Scientist: What is the target?

Colleague: A thioredoxin-dependent peroxiredoxin, an enzyme that reduces peroxides. The site combines a stretch from Pro39 to Arg48 with a strand and loop region around Met111, Phe112 and Tyr116. Arg121, Lys140 and Val141 also contribute.

Scientist: The target sequence is: MDTLEGEAAPEFTIKLEDGTVASSSSYIGKKNIVLYFYPKDDTPGCTREAEGFRDAHAEFARLDTIIVGVSGDGASSHANFRKKYQLPFELISDEDSSLSKLYGTWVEKHMFSKSYMGIERSTFLIDKHGKIRKIWRKVKVDGHVDAVLDAAKSLENETV

The starting binder, a 124-residue nanobody numbered sequentially along its chain, is: QVQLQESGGGLVQAGGSLRLSCAASGRSISLYAMGWFRQAPGKEREFVAAVSKSGGSTYYADSVKGRFTISRDNAKNTVFLQMNSLKPEDTAVYYCAGDEIATGLLDDEDDLYWGKGTQVTVSS

Backbone model:
């Protein structure tokens, strides 16, 4: 059971295309937000996931839904990643892991009797009231964007 | 971006030895933890061996421990798998893989860079 589901989404900031900074709370009453966390720019799975969200971007836009990605990479890496794959959405640089910690995506990973901290691939669907409506943790990339899109469609069906 | 190509597979008698090579191009393997996986027909792909980015740590599946040795040569941009005391159950396609995540140890197959695979067949 995920304790964040149904709760107010922790606030974050987004750097817009015009260079200004918007608070996530400024989208309340206006947009749903798909906030997704991924381990590293320009790796195979992270690229497939970003390309999937890119290819579905118009469908999300029709549902008043913006997409925002988060990784620990710096702003320069994000700029190159966005340009290389023509990503039409913003990427947050979480170099100190503070946003990942707020969302519980900075997790202990176990391999070969060793453990280390890292970003767990996750996605949060935040509605127009700023509430987390659905959470995907330990995401497998295949089929994920379609599942998120289906969930965003279901939100629209709930409005009267 | 890194491209991986395995070689050295083939047919070998049980009890024999075989050495697989994985040549990397496009980027230095010094940027990656490297490993080997294998897939027998009708089975899931399984982990075989890994070597850390630094080369200081090696890891093996229980089924190959003591028989297989992974090594890396960053100067030649190549990873090796020495396979000794081969058994018919080692028959599989062997895949080289690289993990660019800074602390990764090949634990997320979605984010690995994969080679094309090389067939190893162990006859009795």

How does it sit?

Colleague: Mostly through CDR3, whose acidic residues meet the target's Arg48 and Arg121. The binder's Phe47, Ala50 and Tyr59 rest against target Phe112. Every structure and outcome here is computed, and none is measured.

Scientist: Each candidate alters the parent sequence, the best binder so far. What does Asp110 to Glu in CDR3 do?

Colleague: Predicted affinity is about unchanged, so the parent stays. Both residues bridge to target Arg48, touch Val141 and hydrogen-bond to the Gly45 and Val141 backbones. The longer Glu also reaches Arg121 and Lys140, without evident benefit.

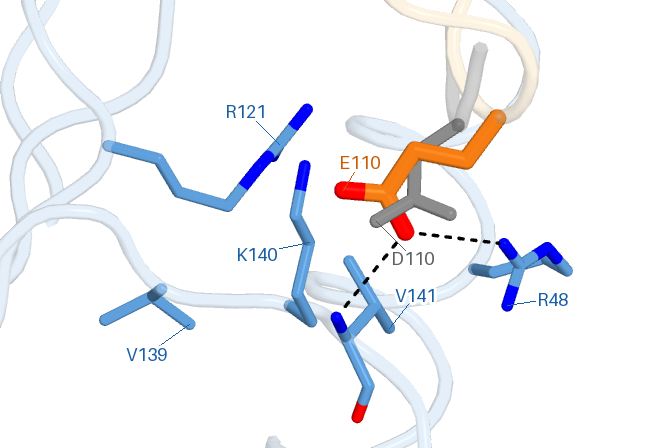
Asp110 to Glu, with the old side chain gray, the new one orange, and target residues including Arg48, Arg121 and Lys140 blue. Only one of the repeated predictions is pictured each time, with dashes for its possible hydrogen bonds; only those that persist from model to model count as bonds in the text.

Scientist: What about Ser57 to Thr in CDR2, with Leu105 to Ile and Asp111 to Pro in CDR3?

Colleague: Predicted affinity falls sharply, and no reliable complex emerges. Ser57 only grazes target Lys114, and Leu105 contacts Met111. Asp111, however, pairs with Arg121 and hydrogen-bonds to Thr43, Gly45 and Cys46. Proline lacks that charge and constrains the backbone, making it the likeliest cause, though it is not isolated.

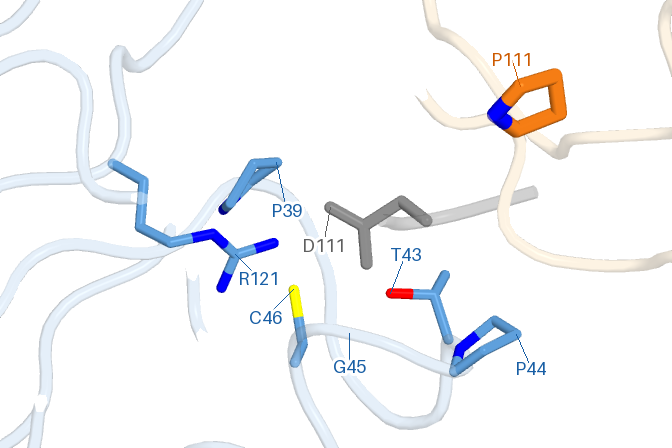
Asp111 to Pro, laid onto the parent's pose near target Thr43, Gly45, Cys46 and Arg121.

Scientist: And Leu105 to Gly, Asp110 to Glu and Tyr113 to Phe, all in CDR3?

Colleague: This candidate outperforms in silico and becomes the parent. Gly105 keeps little of leucine's contact with target Met111. Glu110 exchanges Arg48 for Arg121 and touches Lys140. Phe113 lies against Thr43 and Pro44, giving up tyrosine's hydrogen bond to the Asp42 backbone, which binder Gln1 now supplies. Binder Asp111 loses its hydrogen bonds to Thr43, Gly45 and Cys46. Glu110 alone was neutral, so the gain may come from the other changes or the combination.

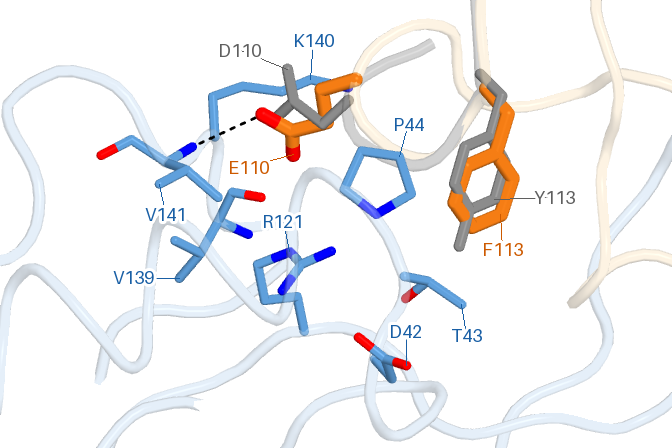
Asp110 to Glu and Tyr113 to Phe, with target Asp42, Thr43, Pro44, Arg121 and Lys140.

Scientist: Suppose we take Phe113 to Trp?

Colleague: It is a poorer predicted binder. Trp keeps the contact with target Pro44 but loses Thr43, and binder Gln1 lets go of Asp42. The larger ring probably fits this surface less closely.

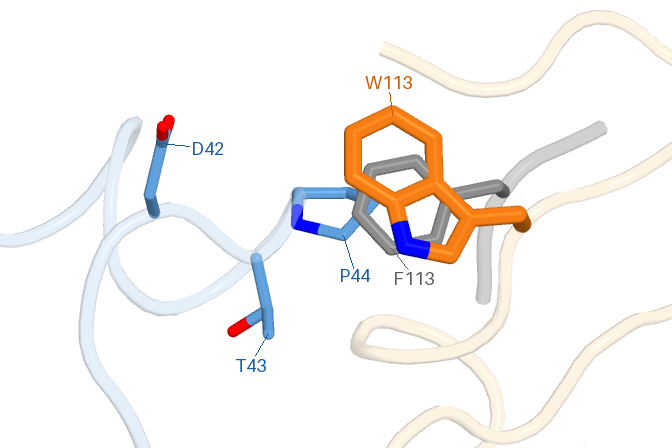
Phe113 to Trp beside target Asp42, Thr43 and Pro44.

Scientist: How do Ala102 to Ser and Gly104 to Ile fare in CDR3?

Colleague: Predicted affinity rises, and both are carried forward. Ser102 retains alanine's contact with target Tyr116 and adds a hydrogen bond to it. Gly104 had no lasting contact, whereas Ile104 nestles against Met111, Phe112, Lys114, Ser115 and Tyr116. Covering that partly hydrophobic patch plausibly helps, but the two changes share the credit.

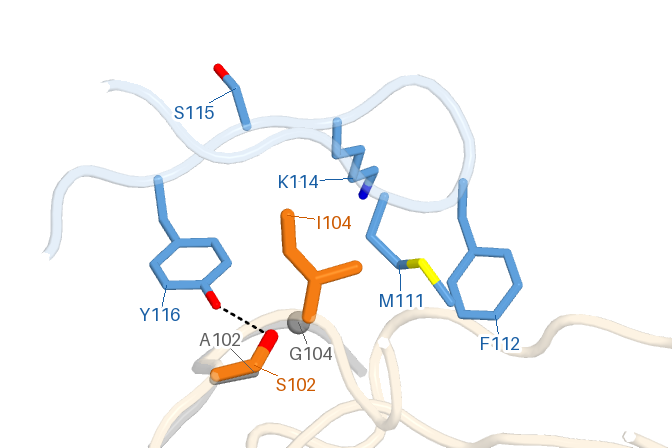
Gly104 to Ile and Ala102 to Ser, with target Met111, Phe112, Lys114, Ser115 and Tyr116.

Scientist: What happens with Glu110 to Ser and Asp111 to Ser?

Colleague: The predicted effect is strongly negative. Both salt bridges to target Arg121 disappear, leaving a hydrogen bond from Ser111. Ser110 holds only the Gly45 backbone, losing Lys140 and Val141, and binder Asp108 loses its bridge to Lys140. This basic patch seems to need negative charge.

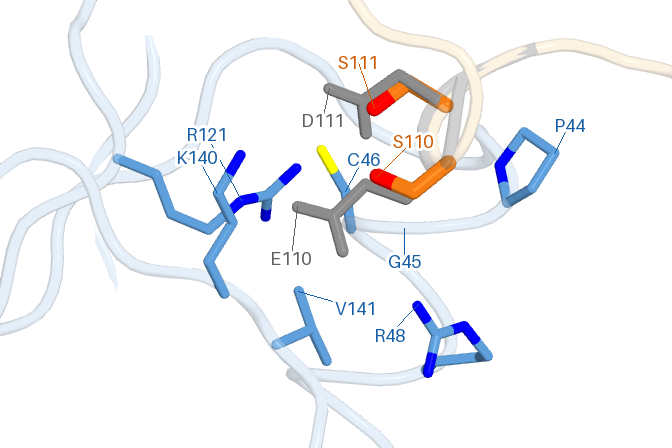
Glu110 to Ser and Asp111 to Ser near target Gly45, Arg121, Lys140 and Val141.

Scientist: And Ile104 to Met with Leu112 to Asn, also in CDR3?

Colleague: That candidate is far inferior by the score. Met104 keeps target Met111 and Lys114 but loses Phe112, Ser115 and Tyr116. Binder position 112 only brushes Pro44 either way. Asp111 regains hydrogen bonds to Thr43 and Cys46, while Gln1, Ser102 and Asp108 lose polar contacts. Flexible methionine may fill the patch less well than branched isoleucine, though Asn112 could also disturb the loop.

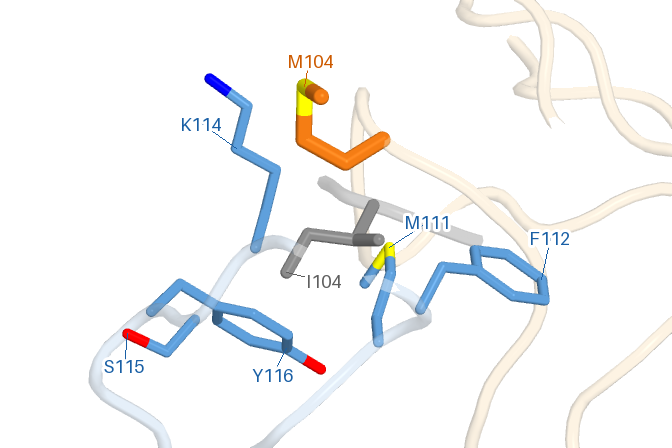
Ile104 to Met, with target Met111, Phe112, Lys114, Ser115 and Tyr116.

Scientist: Consider Tyr59 to Met in CDR2, with Leu106 to Phe and Glu110 to Val in CDR3.

Colleague: It underperforms heavily in silico. Met59 still meets target Phe112, and position 106 remains at the fringe of Met111. Val110 stays against Gly45 but gives up Arg121, Lys140 and Val141. Binder Ala50 and Ile104 also lose Phe112, and Ser102 loses its hydrogen bond. The missing charge is a plausible cause among several.

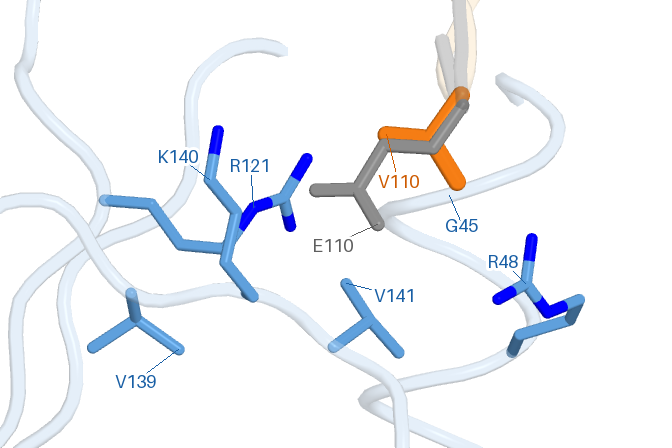
Glu110 to Val near target Gly45, Arg121, Lys140 and Val141.

Scientist: What about Leu106 to Ile, Asp108 to Ser and Glu110 to Asp?

Colleague: Predicted affinity falls. Ile106 remains peripheral, and Ser108 loses the salt bridge to target Lys140. The shorter Asp110 pairs with Arg48 and leaves Arg121, Lys140 and Val141. Binder Asp107 gains a bridge to Lys109, but Ile101, Ser102 and Ile104 each shed a contact, so the cost may be spread around the loop.

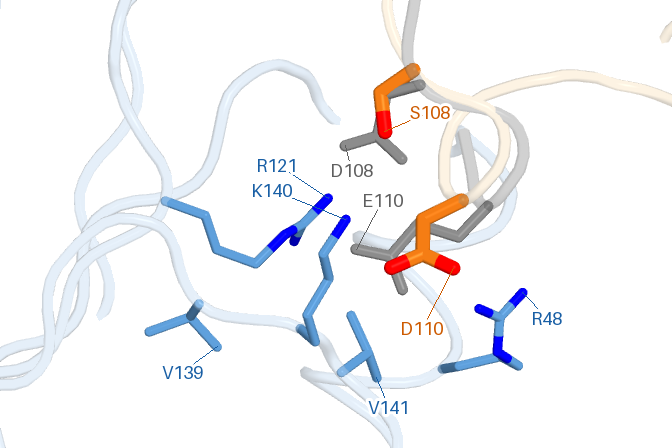
Glu110 to Asp and Asp108 to Ser, with target Arg48, Arg121, Lys140 and Val141.

Scientist: And Glu110 to Asp paired with Thr103 to Asp in CDR3?

Colleague: This candidate is inferior by the score. Asp103 loses threonine's faint contact with target Tyr116. Asp110 again takes Arg48 in place of Arg121 and loses Lys140, though it keeps both backbone hydrogen bonds. Asp and Glu were equivalent earlier, so either Asp103 is costly or reach matters more in this parent.

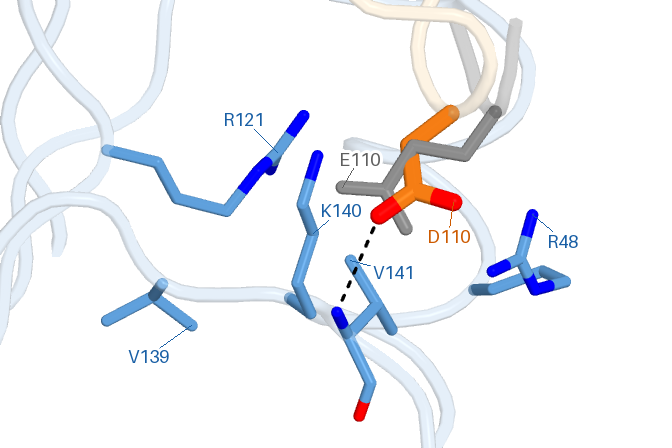
Glu110 to Asp among target Arg48, Arg121, Lys140 and Val141.

Scientist: What do Tyr59 to Phe and Glu110 to Arg give?

Colleague: A much poorer predicted binder, with no trustworthy placement on the target. Phe59 only removes a hydroxyl from a ring beside target Phe112. Arg110 reverses the charge facing Arg121 and Lys140, so repulsion is the likelier explanation.

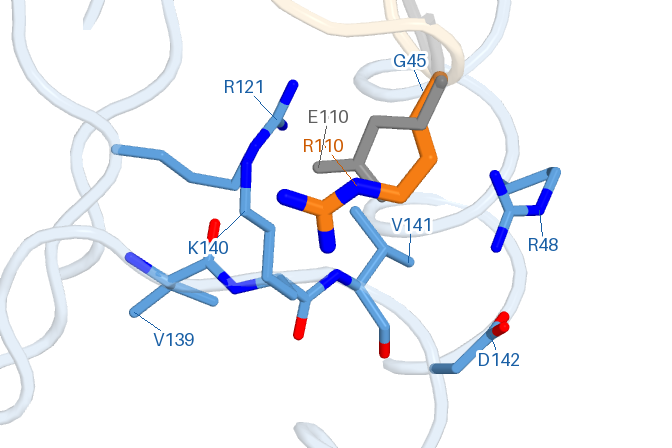
Glu110 to Arg, laid onto the parent's pose near target Arg48, Arg121 and Lys140.

Scientist: How about Asp107 to Gly in CDR3, alone?

Colleague: The predicted effect is positive, and this becomes the parent. Asp107 lay against target Met111 and hydrogen-bonded to Tyr116, while Gly107 hardly reaches Met111. Binder Ser102 gains contact with Met111 but loses its hydrogen bond to Tyr116, and Ala50 and Ile104 lose Phe112. The contacts do not explain the gain. Glycine may relax the loop or spare a charge from partial burial.

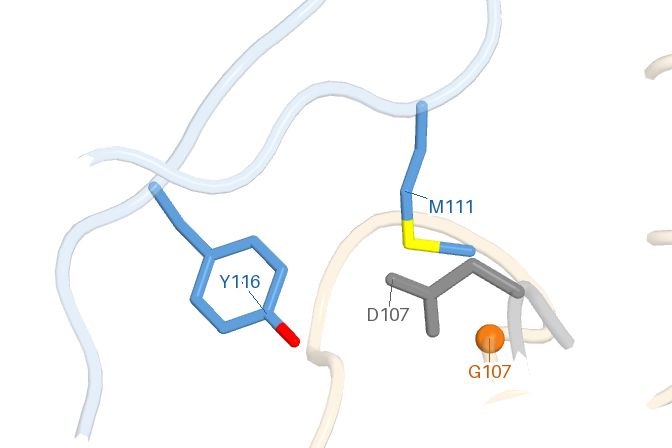
Asp107 to Gly beside target Met111 and Tyr116.

Scientist: And Ser102 to Gly?

Colleague: It underperforms in silico. Serine sits against target Met111 and Tyr116, whereas glycine only skims Tyr116. A small side chain apparently fills useful space here, even without a hydrogen bond.

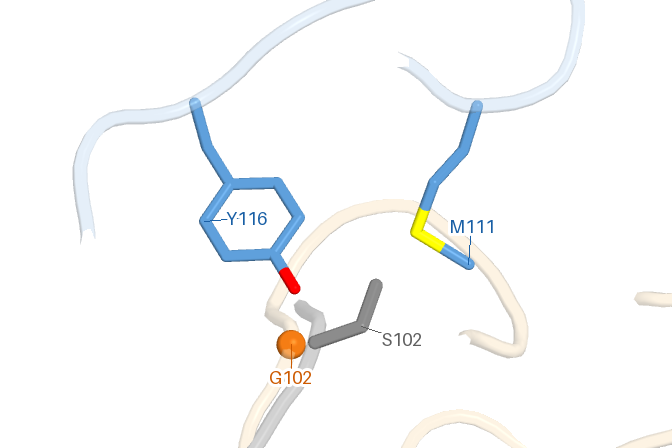
Ser102 to Gly beside target Met111 and Tyr116.

Scientist: What about Ile101 to Leu, Ser102 to Leu and Asp111 to Tyr, all in CDR3?

Colleague: Predicted affinity falls steeply, and the pose becomes uncertain. In the parent, Ile101 fits against target Pro39, Lys40 and Thr43, Ser102 against Met111 and Tyr116, and Asp111 pairs with Arg121. Altered shape, crowding or lost charge could each be responsible.

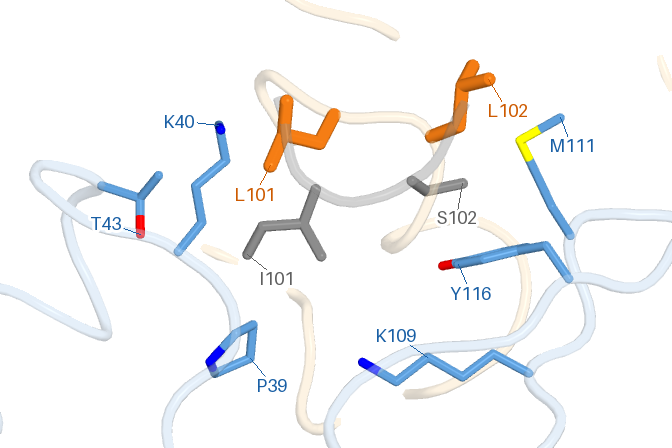
Ile101 to Leu and Ser102 to Leu, laid onto the parent's pose near target Pro39, Lys40, Thr43, Met111 and Tyr116.

Scientist: And Ser102 to Leu with Gly105 to Asn and Phe113 to Leu?

Colleague: The predicted effect is severely negative, again without a dependable complex. The changes remove the ring against target Thr43 and Pro44 and add bulk at two positions near Met111. Leu102 appears in both of these candidates, which suggests crowding without proving it.

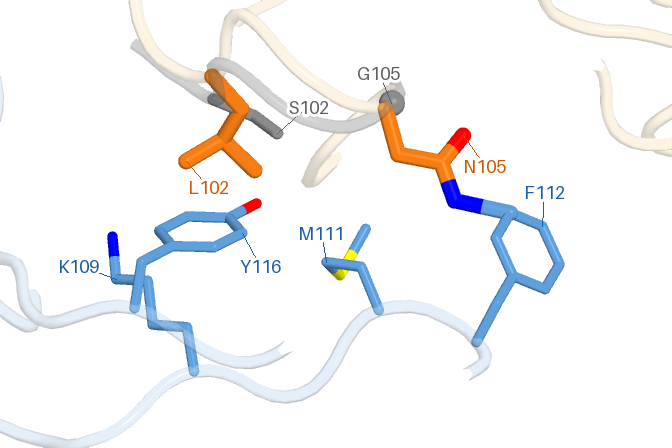
Ser102 to Leu and Gly105 to Asn, laid onto the parent's pose near target Met111, Phe112 and Tyr116.

Scientist: Which design is best overall?

Colleague: The one carrying Ala102 to Ser, Gly104 to Ile, Leu105 to Gly, Asp107 to Gly, Asp110 to Glu and Tyr113 to Phe. It is far superior to the start by the score, with a confidently modelled interface.

Its sequence is: QVQLQESGGGLVQAGGSLRLSCAASGRSISLYAMGWFRQAPGKEREFVAAVSKSGGSTYYADSVKGRFTISRDNAKNTVFLQMNSLKPEDTAVYYCAGDEISTIGLGDEEDLFWGKGTQVTVSS

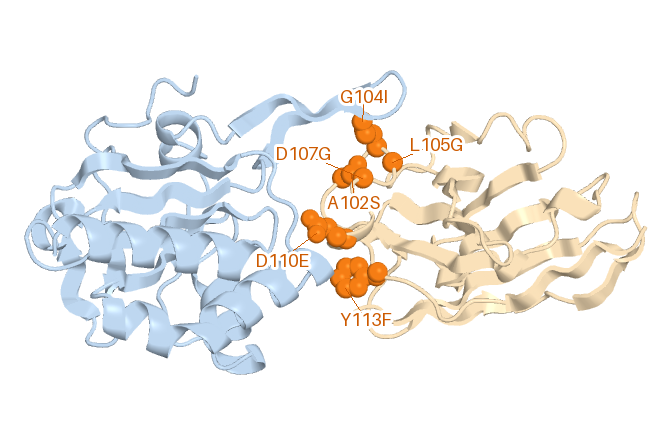
The whole final complex, with the target pale blue, the binder pale orange and side chains that differ from the start as orange spheres.

Scientist: So what does this target want from a binder?

Colleague: The predictions favor acidic residues at binder positions 110 and 111. In the final model both pair with target Arg121, and Glu110 also reaches Arg48, Lys140 and Val141. They favor Ile104 and a small side chain at 102 against target Met111 and Tyr116, and Phe113 against Thr43 and Pro44. Glycine suits 107 and is accommodated at 105. Binder Ile101 covers target Pro39 and Lys40, while Phe47 and Tyr59 meet Phe112, though none of these is tested alone.

The predictions disfavor Gly102 and Trp113. With less certainty, because the changes come in groups, they also disfavor Leu102, Met104, and removing or reversing the negative charge at 110 and 111.